The target was a CdiI immunity protein domain-containing protein from Methylocystis: MKVPDALYEMCGWFDLELEENIPEGSDDISYAIGHLSEDEKGIVKDFLTEILTGDPSDKELEAVWFDGGARVGFADQQHYRVYLEEIWRRLKAEGSSQGE

The starting binder was an antibody Fv: VH: QVQLQQSGPEDVKPGASVKISCKASGYSITDENYYWNWVKQSPGKGLEWLAHIDHMDDAYYNPSLKSRATLTVDKSSSTVYLELRSLTSEDSSVYYCARSGSPSSDDYETYWGQGTTVTVSS VL: DIVMTQTPSSLPVSLGDQASISCRSSQSPPRKNMNPLLEWYLQKPGQSPKLLIYKVSNRASGVPDRFSGSGSGTDFTLKISRVEAEDLGIYYCFQELRRPSTFGAGTKLELK

Predicted complex (target, then binder):
């Protein structure tokens, strides 16, 4: 599947070294999102809005995750949804705090 | 069907450089994301991953190369080049290119070139 | 670097035997429910490696169902339910999750 380059820039940070790279007081998702510019965050947010509101299967979300360049997978196929939905929620929350 | 064709064998002296090509041909590419990998195999030995370059043109090199290698891509000809500099007898090996797509759940495949033998002899 | 430890280094078999090859990663994934992008390759003499298994347990296109992969965390296994002559050669596990990507040292599947 074709994914935005901005998603590819973000998801590639999910690898075996992930925990070693996370700054104190942060987590894996904040670390990955933090590599994006504000424009790139908007692109990822819009893409995830389109996908996640389109009634996707867990298999389709697994494809988004790996086509996005992630280097780790999950044993439970449902976890791709958990991660992608949480990324989407945080990107939406950042947008509401803009200008404050 | 994707086929990878590598350049022919190289017989060179210590201190020389070589530039190995790997050309993809075939019409059927199913993934939009890809990695070009280079893998070394010394005679009678196992496999060593050397480097890759991704579809964003970001290259990553095994530290074992000690900054002696450069990957470049000619997208118009679907050809990747591995340049190895300052060769020693320890660089005498077969060098493979391999192209992989994204590991989505369907029809994932890796394509391997035939290998290029490099012999470094005084 | 992540070290991939394969056992055994040599596996003598008779045709029709079951075979089992182990691969252990020196480093765990960051989460319990995460798995590395672990692959298995077969290399026959004079040939390039050929992909058998990707993402721990998925068979590549054209790979017979007598090949199966399993594992999680640091421990991964390739099983061949009934060895055929075409299965002989050297098997490598491979991780491409942390750079540099690394192969195991290989397991030679050979006739007794």
């Amino acid at each position: 599947m074709k994914v935005p380059d901005a998603l590819y820039e973000m998801c590639g940070w999910f690898d075996l070294e992930l925990e070693e790279n996370i700054p104190e007081g942060s987590d894996d998702i904040s670390y990955a999102i933090g590599h994006l510019s504000e424009d790139e965050k908007g692109i990822v947010k819009d893409f995830l809005t389109e996908i996640l509101t389109g009634d996707p299967s867990d298999k389709e979300l697994e494809a988004v995750w790996f086509d996005g360049g992630a280097r780790v997978g999950f044993a439970d196929q449902q976890h791709y949804r958990v991660y992608l939905e949480e990324i989407w929620r945080r990107l939406k929350a950042e947008g509401s705090s803009q200008g404050e | 069907q994707v086929q990878l064709q590598q350049s022919g064998p190289e017989d060179v002296k210590p201190g020389a450089s070589v530039k190995i090509s790997c050309k993809a041909s075939g019409y059927s590419i199913t993934d939009e994301n890809y990695y070009w990998n280079w893998v070394k195999q010394s005679p009678g030995k196992g496999l060593e991953w050397l480097a890759h370059i991704d579809h964003m043109d970001d290259a990553y090199y095994n530290p074992s190369l000690k900054s002696r290698a450069t990957l470049t891509v000619d997208k118009s000809s679907s050809t990747v080049y591995l340049e190895l500099r300052s060769l020693t007898s320890e660089d005498s090996s077969v060098y493979y290119c391999a192209r992989s797509g994204s590991p989505s759940s369907d029809d994932y495949e890796t394509y391997w070139g035939q290998g290029t033998t490099v012999t470094v002899s005084s | 670097d992540i070290v991939m430890t394969q056992t055994p280094s040599s596996l003598p078999v008779s045709l029709g035997d079951q075979a089992s090859i182990s691969c252990r990663s020196s480093q765990s994934p960051p989460r319990k429910n995460m798995n590395p992008l672990l692959e298995w390759y077969l290399q026959k003499p004079g040939q390039s490696p050929k992909l058998l298994i990707y993402k721990v347990s998925n068979r590549a296109s054209g790979v017979p169902d007598r090949f199966s992969g399993s594992g999680s965390g640091t421990d991964f296994t390739l099983k061949i339910s009934r060895v055929e002559a075409e299965d002989l050669g050297i098997y490598y596990c491979f991780q491409e999750l942390r750079r540099p990507s690394t192969f195991g040292a290989g397991t030679k599947l050979e006739l007794k």

On the target, the site ran from helical residues Tyr8, Lys59 and Glu62 to Asp67, mostly under the heavy chain, to an acidic stretch around Leu16 and a strand from Val72 to Phe74, under the light chain. Numbering is sequential along each chain, and antibody residues are marked heavy or light. All structures and binding effects here were computed, not measured. Each design was compared with the reference, the best design so far.

## Design 1: heavy 55

Heavy histidine 55, which lay against the target's Tyr8 in CDR-H2, was changed to glutamine. Predicted affinity was about the same, so the starting design remained the reference. Glutamine also rested on Tyr8, suggesting that this contact did not need a ring.

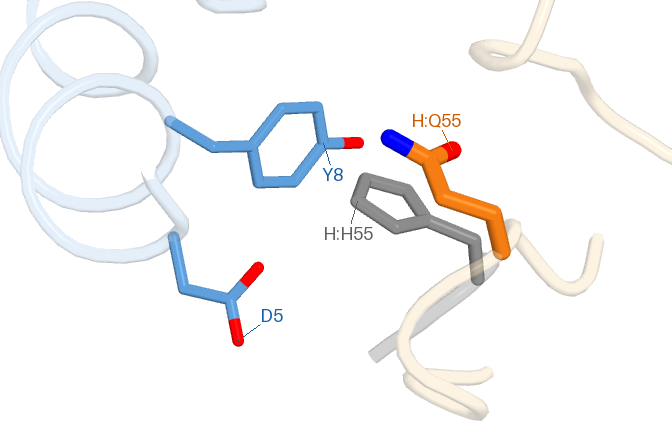
Heavy histidine 55 to glutamine near Asp5 and Tyr8, with the old side chain gray, the new one orange and target residues blue. The close-ups each come from a single predicted structure, whose polar contacts are dashed; the discussion ignores those that don't recur across predictions.

## Design 2: light 33

In CDR-L1, light asparagine 33 became glutamine. Asparagine had hydrogen-bonded to the target's His79 and, backbone to backbone, to Ala75. The calculation showed no real preference. The longer amide gave up those bonds but touched Phe74 and His79 and bonded to Tyr83, apparently an even trade.

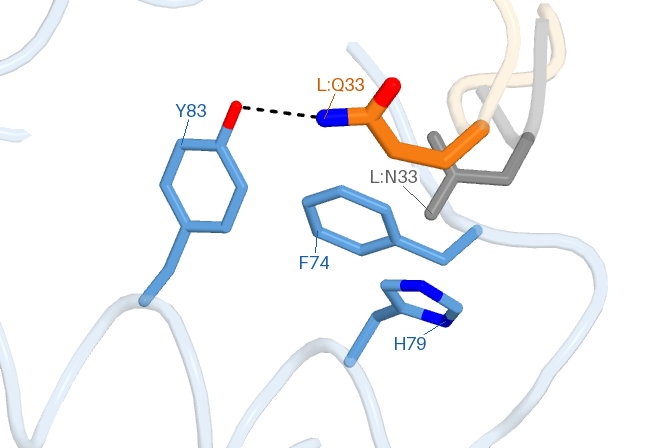
Light asparagine 33 to glutamine, with target Phe74, His79 and Tyr83.

## Design 3: heavy 55 and light 30

This design combined heavy histidine 55 to phenylalanine, beside the target's Tyr8, with light proline 30 to glutamate, against Leu16 and Glu19. The pair was disfavored by the calculation, and no reliable binding pose emerged. Repulsion from Glu19 was plausible, though either substitution could have been responsible.

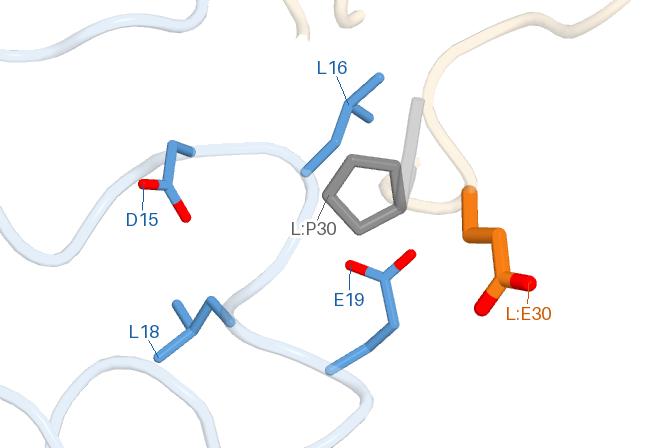
Light proline 30 to glutamate, near target Asp15, Leu16 and Glu19.

## Design 4: light 31 and 35

Light arginine 31 to serine accompanied light asparagine 35 to aspartate. Arginine had formed salt bridges with the target's Glu19 and Asp28, while asparagine's backbone bonded to Gly73. Predicted affinity was lower, with the pose uncertain. Removing a positive charge and adding a negative one probably suited this acidic surface poorly.

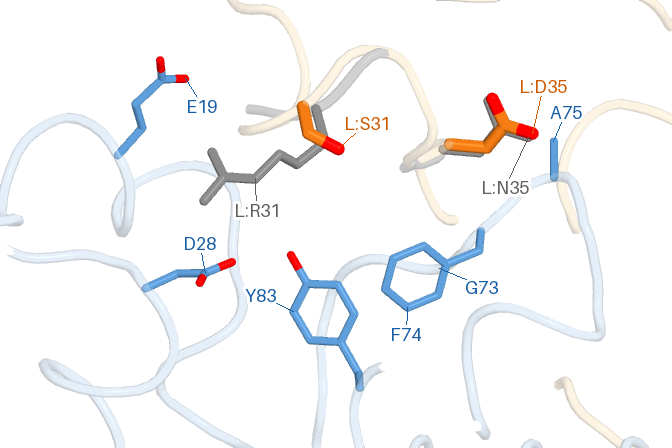
Light arginine 31 to serine and asparagine 35 to aspartate, with target Glu19, Asp28 and Gly73.

## Design 5: light 34

Light methionine 34, nestled against the target's Val72 and Phe74, was changed to glutamate. The calculation disfavored it and could not place the antibody with confidence. Burying a carboxylate against hydrophobic side chains was the likely cost.

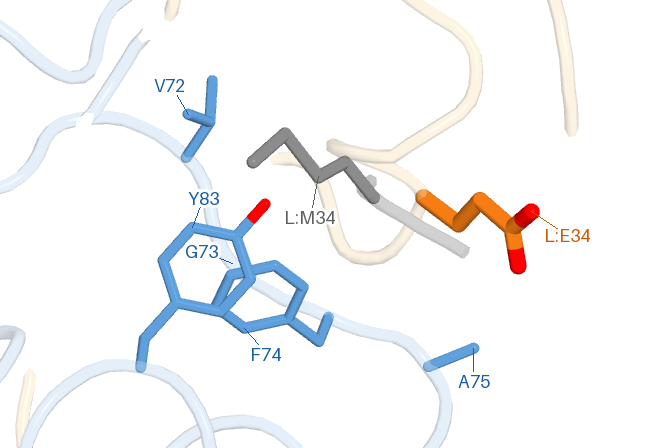
Light methionine 34 to glutamate, beside target Val72 and Phe74.

## Design 6: light 96 and 97

CDR-L3 received light glutamate 96 to arginine and light leucine 97 to isoleucine. Glutamate had only grazed the target's Arg71, whereas leucine touched Leu16, Arg71 and Val72. Predicted affinity was lower, and no dependable pose was found. A positive charge near Arg71, or isoleucine's branching close to the backbone, may have interfered.

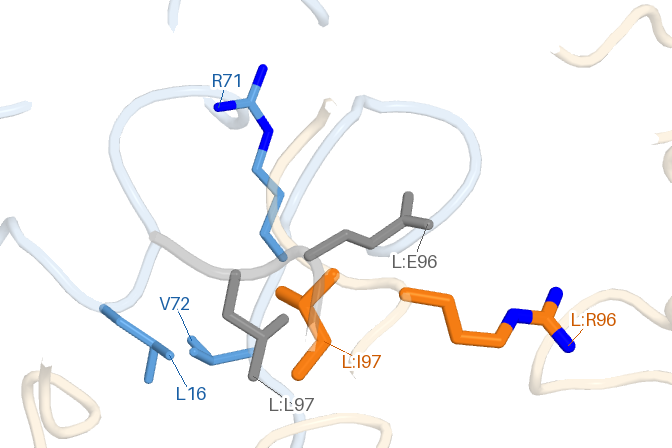
Light glutamate 96 to arginine and leucine 97 to isoleucine, with target Leu16, Arg71 and Val72.

## Design 7: heavy 102

Heavy serine 102 in CDR-H3, hydrogen-bonded to the target's Asp67, became glutamine. This was disfavored by the calculation, which left the binding geometry unresolved. Glutamine may have been too long for so close a partner.

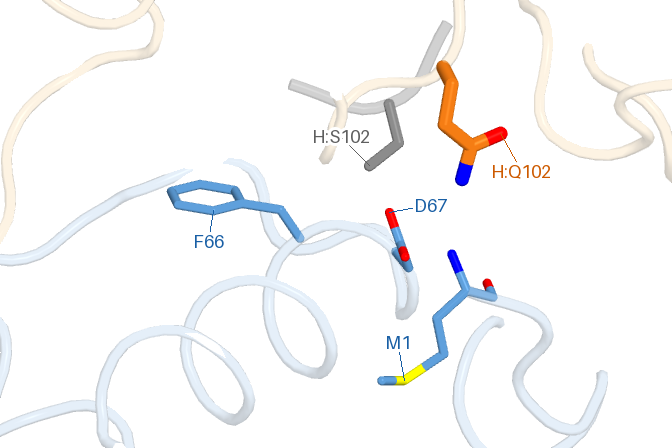
Heavy serine 102 to glutamine, laid onto the earlier design's pose near target Phe66 and Asp67.

## Design 8: light 30

Light proline 30, resting on the target's Leu16 and Glu19, was changed to histidine. Predicted affinity was lower, without a trustworthy pose. Since the glutamate variant had also fared poorly, proline's compact, rigid ring may have helped shape CDR-L1.

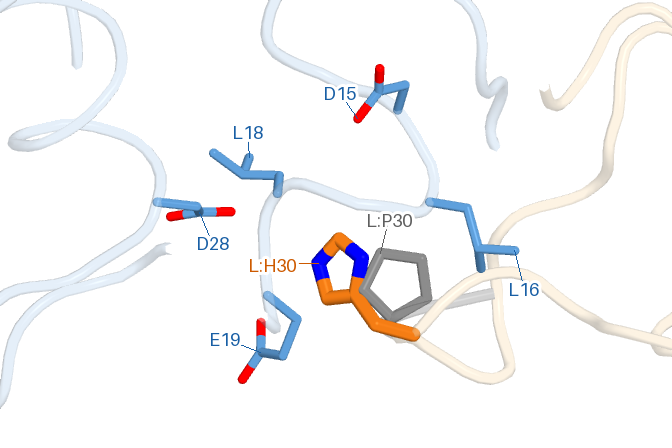
Light proline 30 to histidine, near target Leu16, Glu19 and Asp28.

## Design 9: heavy 54 and light 98

Heavy aspartate 54 to phenylalanine was paired with light arginine 98 to lysine. Aspartate had hydrogen-bonded to the target's Tyr8, and arginine had formed salt bridges with Glu17 and Glu20. The calculation disfavored the combination and settled on no clear pose. Lysine kept the charge while phenylalanine could not keep the hydrogen bond, making heavy 54 the likelier cause.

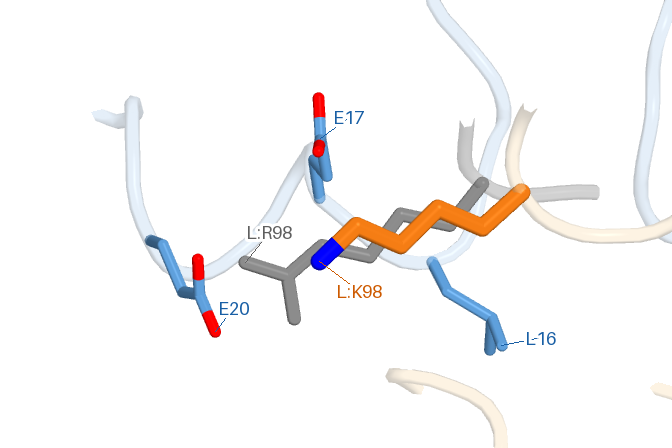
Light arginine 98 to lysine, with target Leu16, Glu17 and Glu20.

## Design 10: heavy 102 and light 35

Heavy serine 102 to asparagine came with light asparagine 35 to isoleucine, at the hydrogen bonds to the target's Asp67 and Gly73, respectively. Predicted affinity was higher, and this design became the reference.

Heavy Asn102, shorter than the glutamine tried earlier, bonded to both Asp67 and the Ala63 backbone. Light Ile35 kept the backbone bond and added packing along Gly73, Phe74 and Ala75. Either substitution, or both, could have supplied the gain.

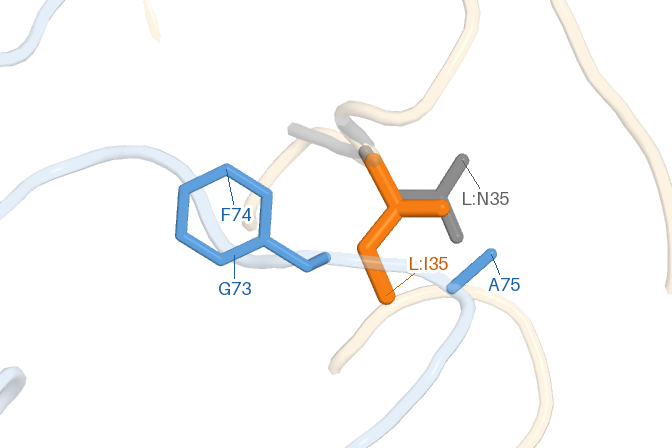
Light asparagine 35 to isoleucine, along target Gly73, Phe74 and Ala75.

## Design 11: heavy 104 and light 98

Heavy serine 104 and light arginine 98 each became valine. Serine had sat against the target's Glu62 and Ala63, and arginine had paired with Glu17 and Glu20. Predicted affinity was lower and the pose doubtful. Valine could not form salt bridges, and its branched shape may also have crowded the helix.

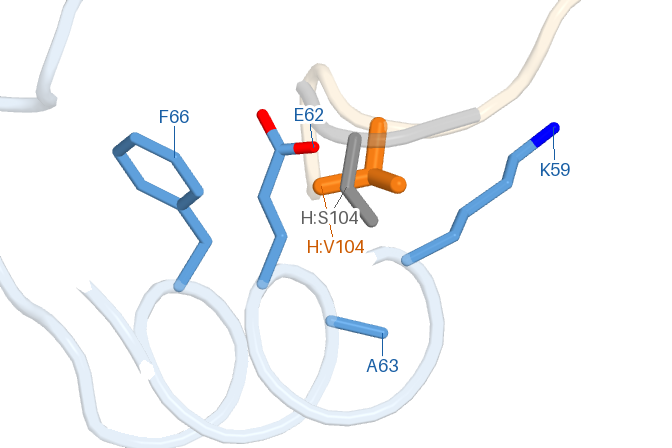
Heavy serine 104 to valine, near target Lys59, Glu62 and Ala63.

## Design 12: heavy 103 and 106

Heavy proline 103, lying on the target's Phe66, became asparagine, and heavy aspartate 106, salt-bridged to Lys59, became glutamate. The calculation disfavored the pair. Heavy Asn103 found no stable partner, and heavy Glu106 touched Lys59 without the salt bridge. Heavy Asn102 also lost its bond to Ala63, hinting that the loop had shifted.

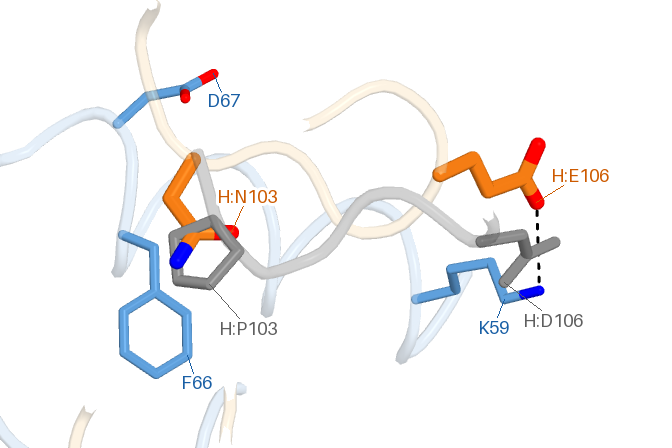
Heavy proline 103 to asparagine and aspartate 106 to glutamate, with target Lys59, Phe66 and Asp67.

## Design 13: heavy 104

Heavy serine 104, against the target's Glu62 and Ala63, was changed to alanine. The calculation favored it, making it the new reference. Alanine kept both packing contacts, so a small side chain with no hydroxyl to bury probably suited this spot.

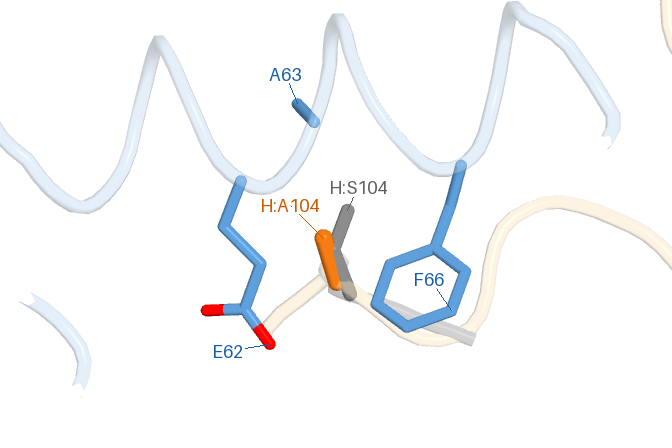
Heavy serine 104 to alanine, beside target Glu62, Ala63 and Phe66.

## Design 14: light 97

Light leucine 97, which in the reference touched only the target's Leu16, became alanine. Predicted affinity was much higher, and the substitution was carried forward.

Alanine still touched Leu16 and now formed a backbone-to-backbone hydrogen bond with it. Heavy Tyr35 gained a bond to Arg71, although light Arg31 lost its salt bridge to Glu19. Removing bulk, which isoleucine had not done, probably let CDR-L3 settle closer.

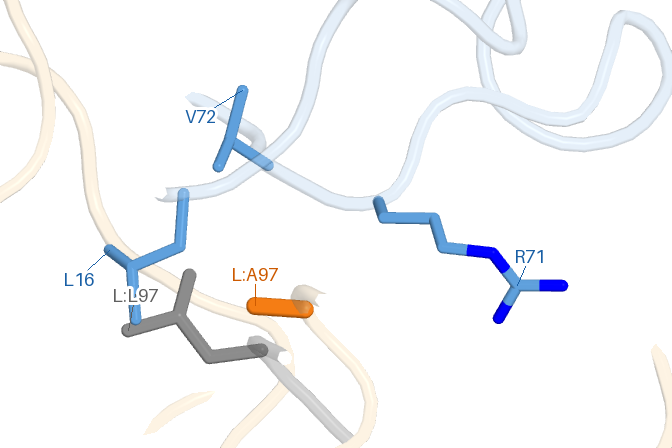
Light leucine 97 to alanine, with target Leu16, Arg71 and Val72.

## Design 15: heavy 56

Heavy methionine 56, which lay across the target's Asp5 and Tyr8, was changed to isoleucine. Predicted affinity hardly moved, and the reference stood. Isoleucine reached only Tyr8, but heavy Asp58 was no longer close to the like-charged Glu9, perhaps offsetting the loss.

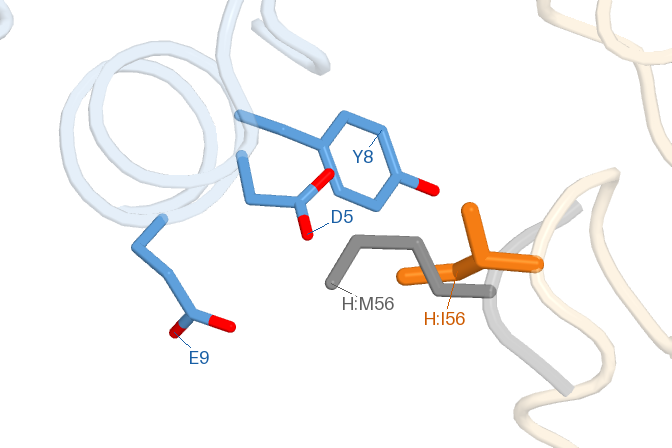
Heavy methionine 56 to isoleucine, near target Asp5, Tyr8 and Glu9.

## Design 16: heavy 55

Heavy histidine 55 to glutamine was tried on the newer reference, where histidine still touched the target's Tyr8. Again the calculation was indifferent. Glutamine kept that contact and added a hydrogen bond to the Asp67 backbone, so the contacts alone did not explain the tie.

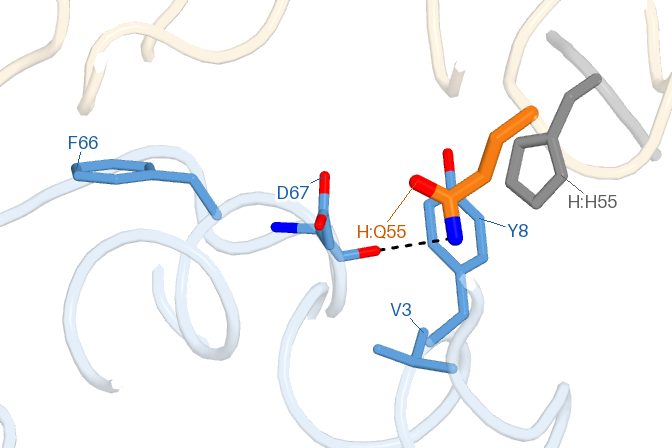
Heavy histidine 55 to glutamine, with target Tyr8, Phe66 and Asp67.

## Design 17: heavy 33 and light 98

Heavy asparagine 33 to phenylalanine, in CDR-H1, joined light arginine 98 to lysine. Asparagine had bonded to the target's Asp67 backbone, and arginine now paired with Asp15 and Glu17. Predicted affinity was essentially unchanged, and neither was kept. Phenylalanine traded the bond for packing on Tyr8 while still touching Asp67. Lysine preserved the salt bridges, suggesting that charge was what mattered there.

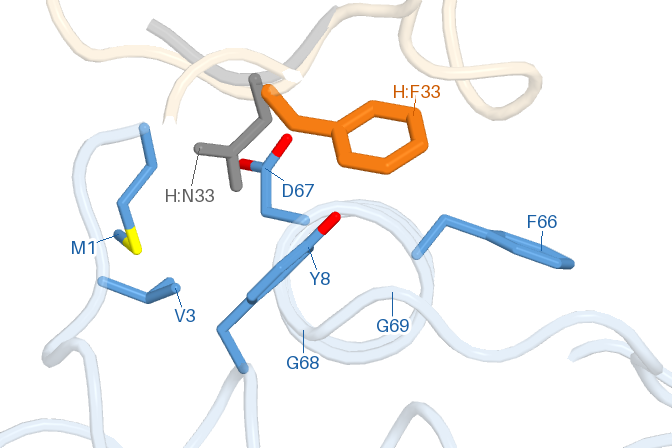
Heavy asparagine 33 to phenylalanine, near target Tyr8, Phe66 and Asp67.

## Design 18: heavy 102 and light 97

Heavy asparagine 102 to serine and light alanine 97 to leucine restored the starting residues at those positions. Asparagine had bonded to the target's Ala63 and Asp67, and alanine to the Leu16 backbone. The calculation strongly disfavored the pair.

Those bonds disappeared, as did heavy Tyr35's bonds to Tyr8 and Arg71, although leucine's backbone gained one to Arg71. This agreed with design 14 but did not isolate the role of heavy 102.

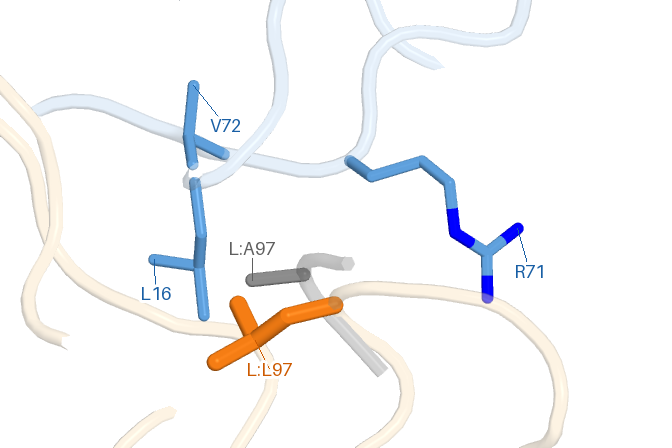
Light alanine 97 to leucine, with target Leu16, Arg71 and Val72.

## What the predictions favored

Design 14 was the best overall, with a confidently modelled interface and much higher predicted affinity than the start. It carried heavy Asn102 and Ala104 and light Ile35 and Ala97: VH: QVQLQQSGPEDVKPGASVKISCKASGYSITDENYYWNWVKQSPGKGLEWLAHIDHMDDAYYNPSLKSRATLTVDKSSSTVYLELRSLTSEDSSVYYCARSGNPASDDYETYWGQGTTVTVSS VL: DIVMTQTPSSLPVSLGDQASISCRSSQSPPRKNMIPLLEWYLQKPGQSPKLLIYKVSNRASGVPDRFSGSGSGTDFTLKISRVEAEDLGIYYCFQEARRPSTFGAGTKLELK

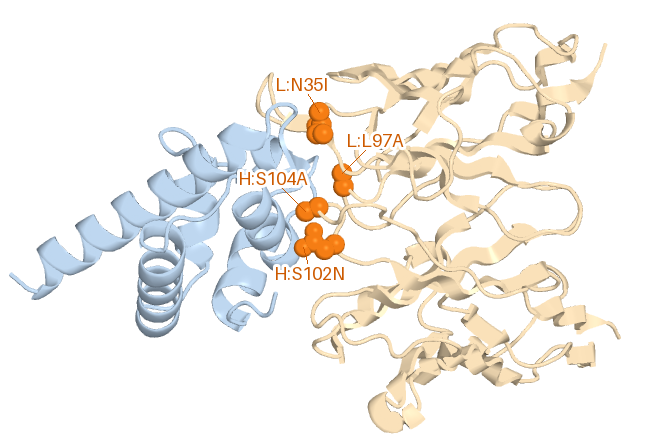
The final complex, with the target pale blue, the binder pale orange and side chains that differ from the start as orange spheres.

The clearest predicted gains came from small side chains: alanine at light 97 against the target's Leu16 and at heavy 104 against Glu62 and Ala63. Asparagine at heavy 102 and isoleucine at light 35 were favored together, supplying hydrogen bonds to the helix and packing along the strand.

The predictions also favored keeping a hydrophobic residue at light 34 and proline at light 30. Paired substitutions gave weaker support for positive charges at light 31 and 98 facing the acidic patch, proline at heavy 103 on Phe66, and aspartates at heavy 54 and 106 for Tyr8 and Lys59. Heavy 33, 55 and 56 and light 33 tolerated some change. The things to avoid were bulk at light 97, glutamine's extra length at heavy 102, and negative charge against the hydrophobic strand or, probably, the acidic patch.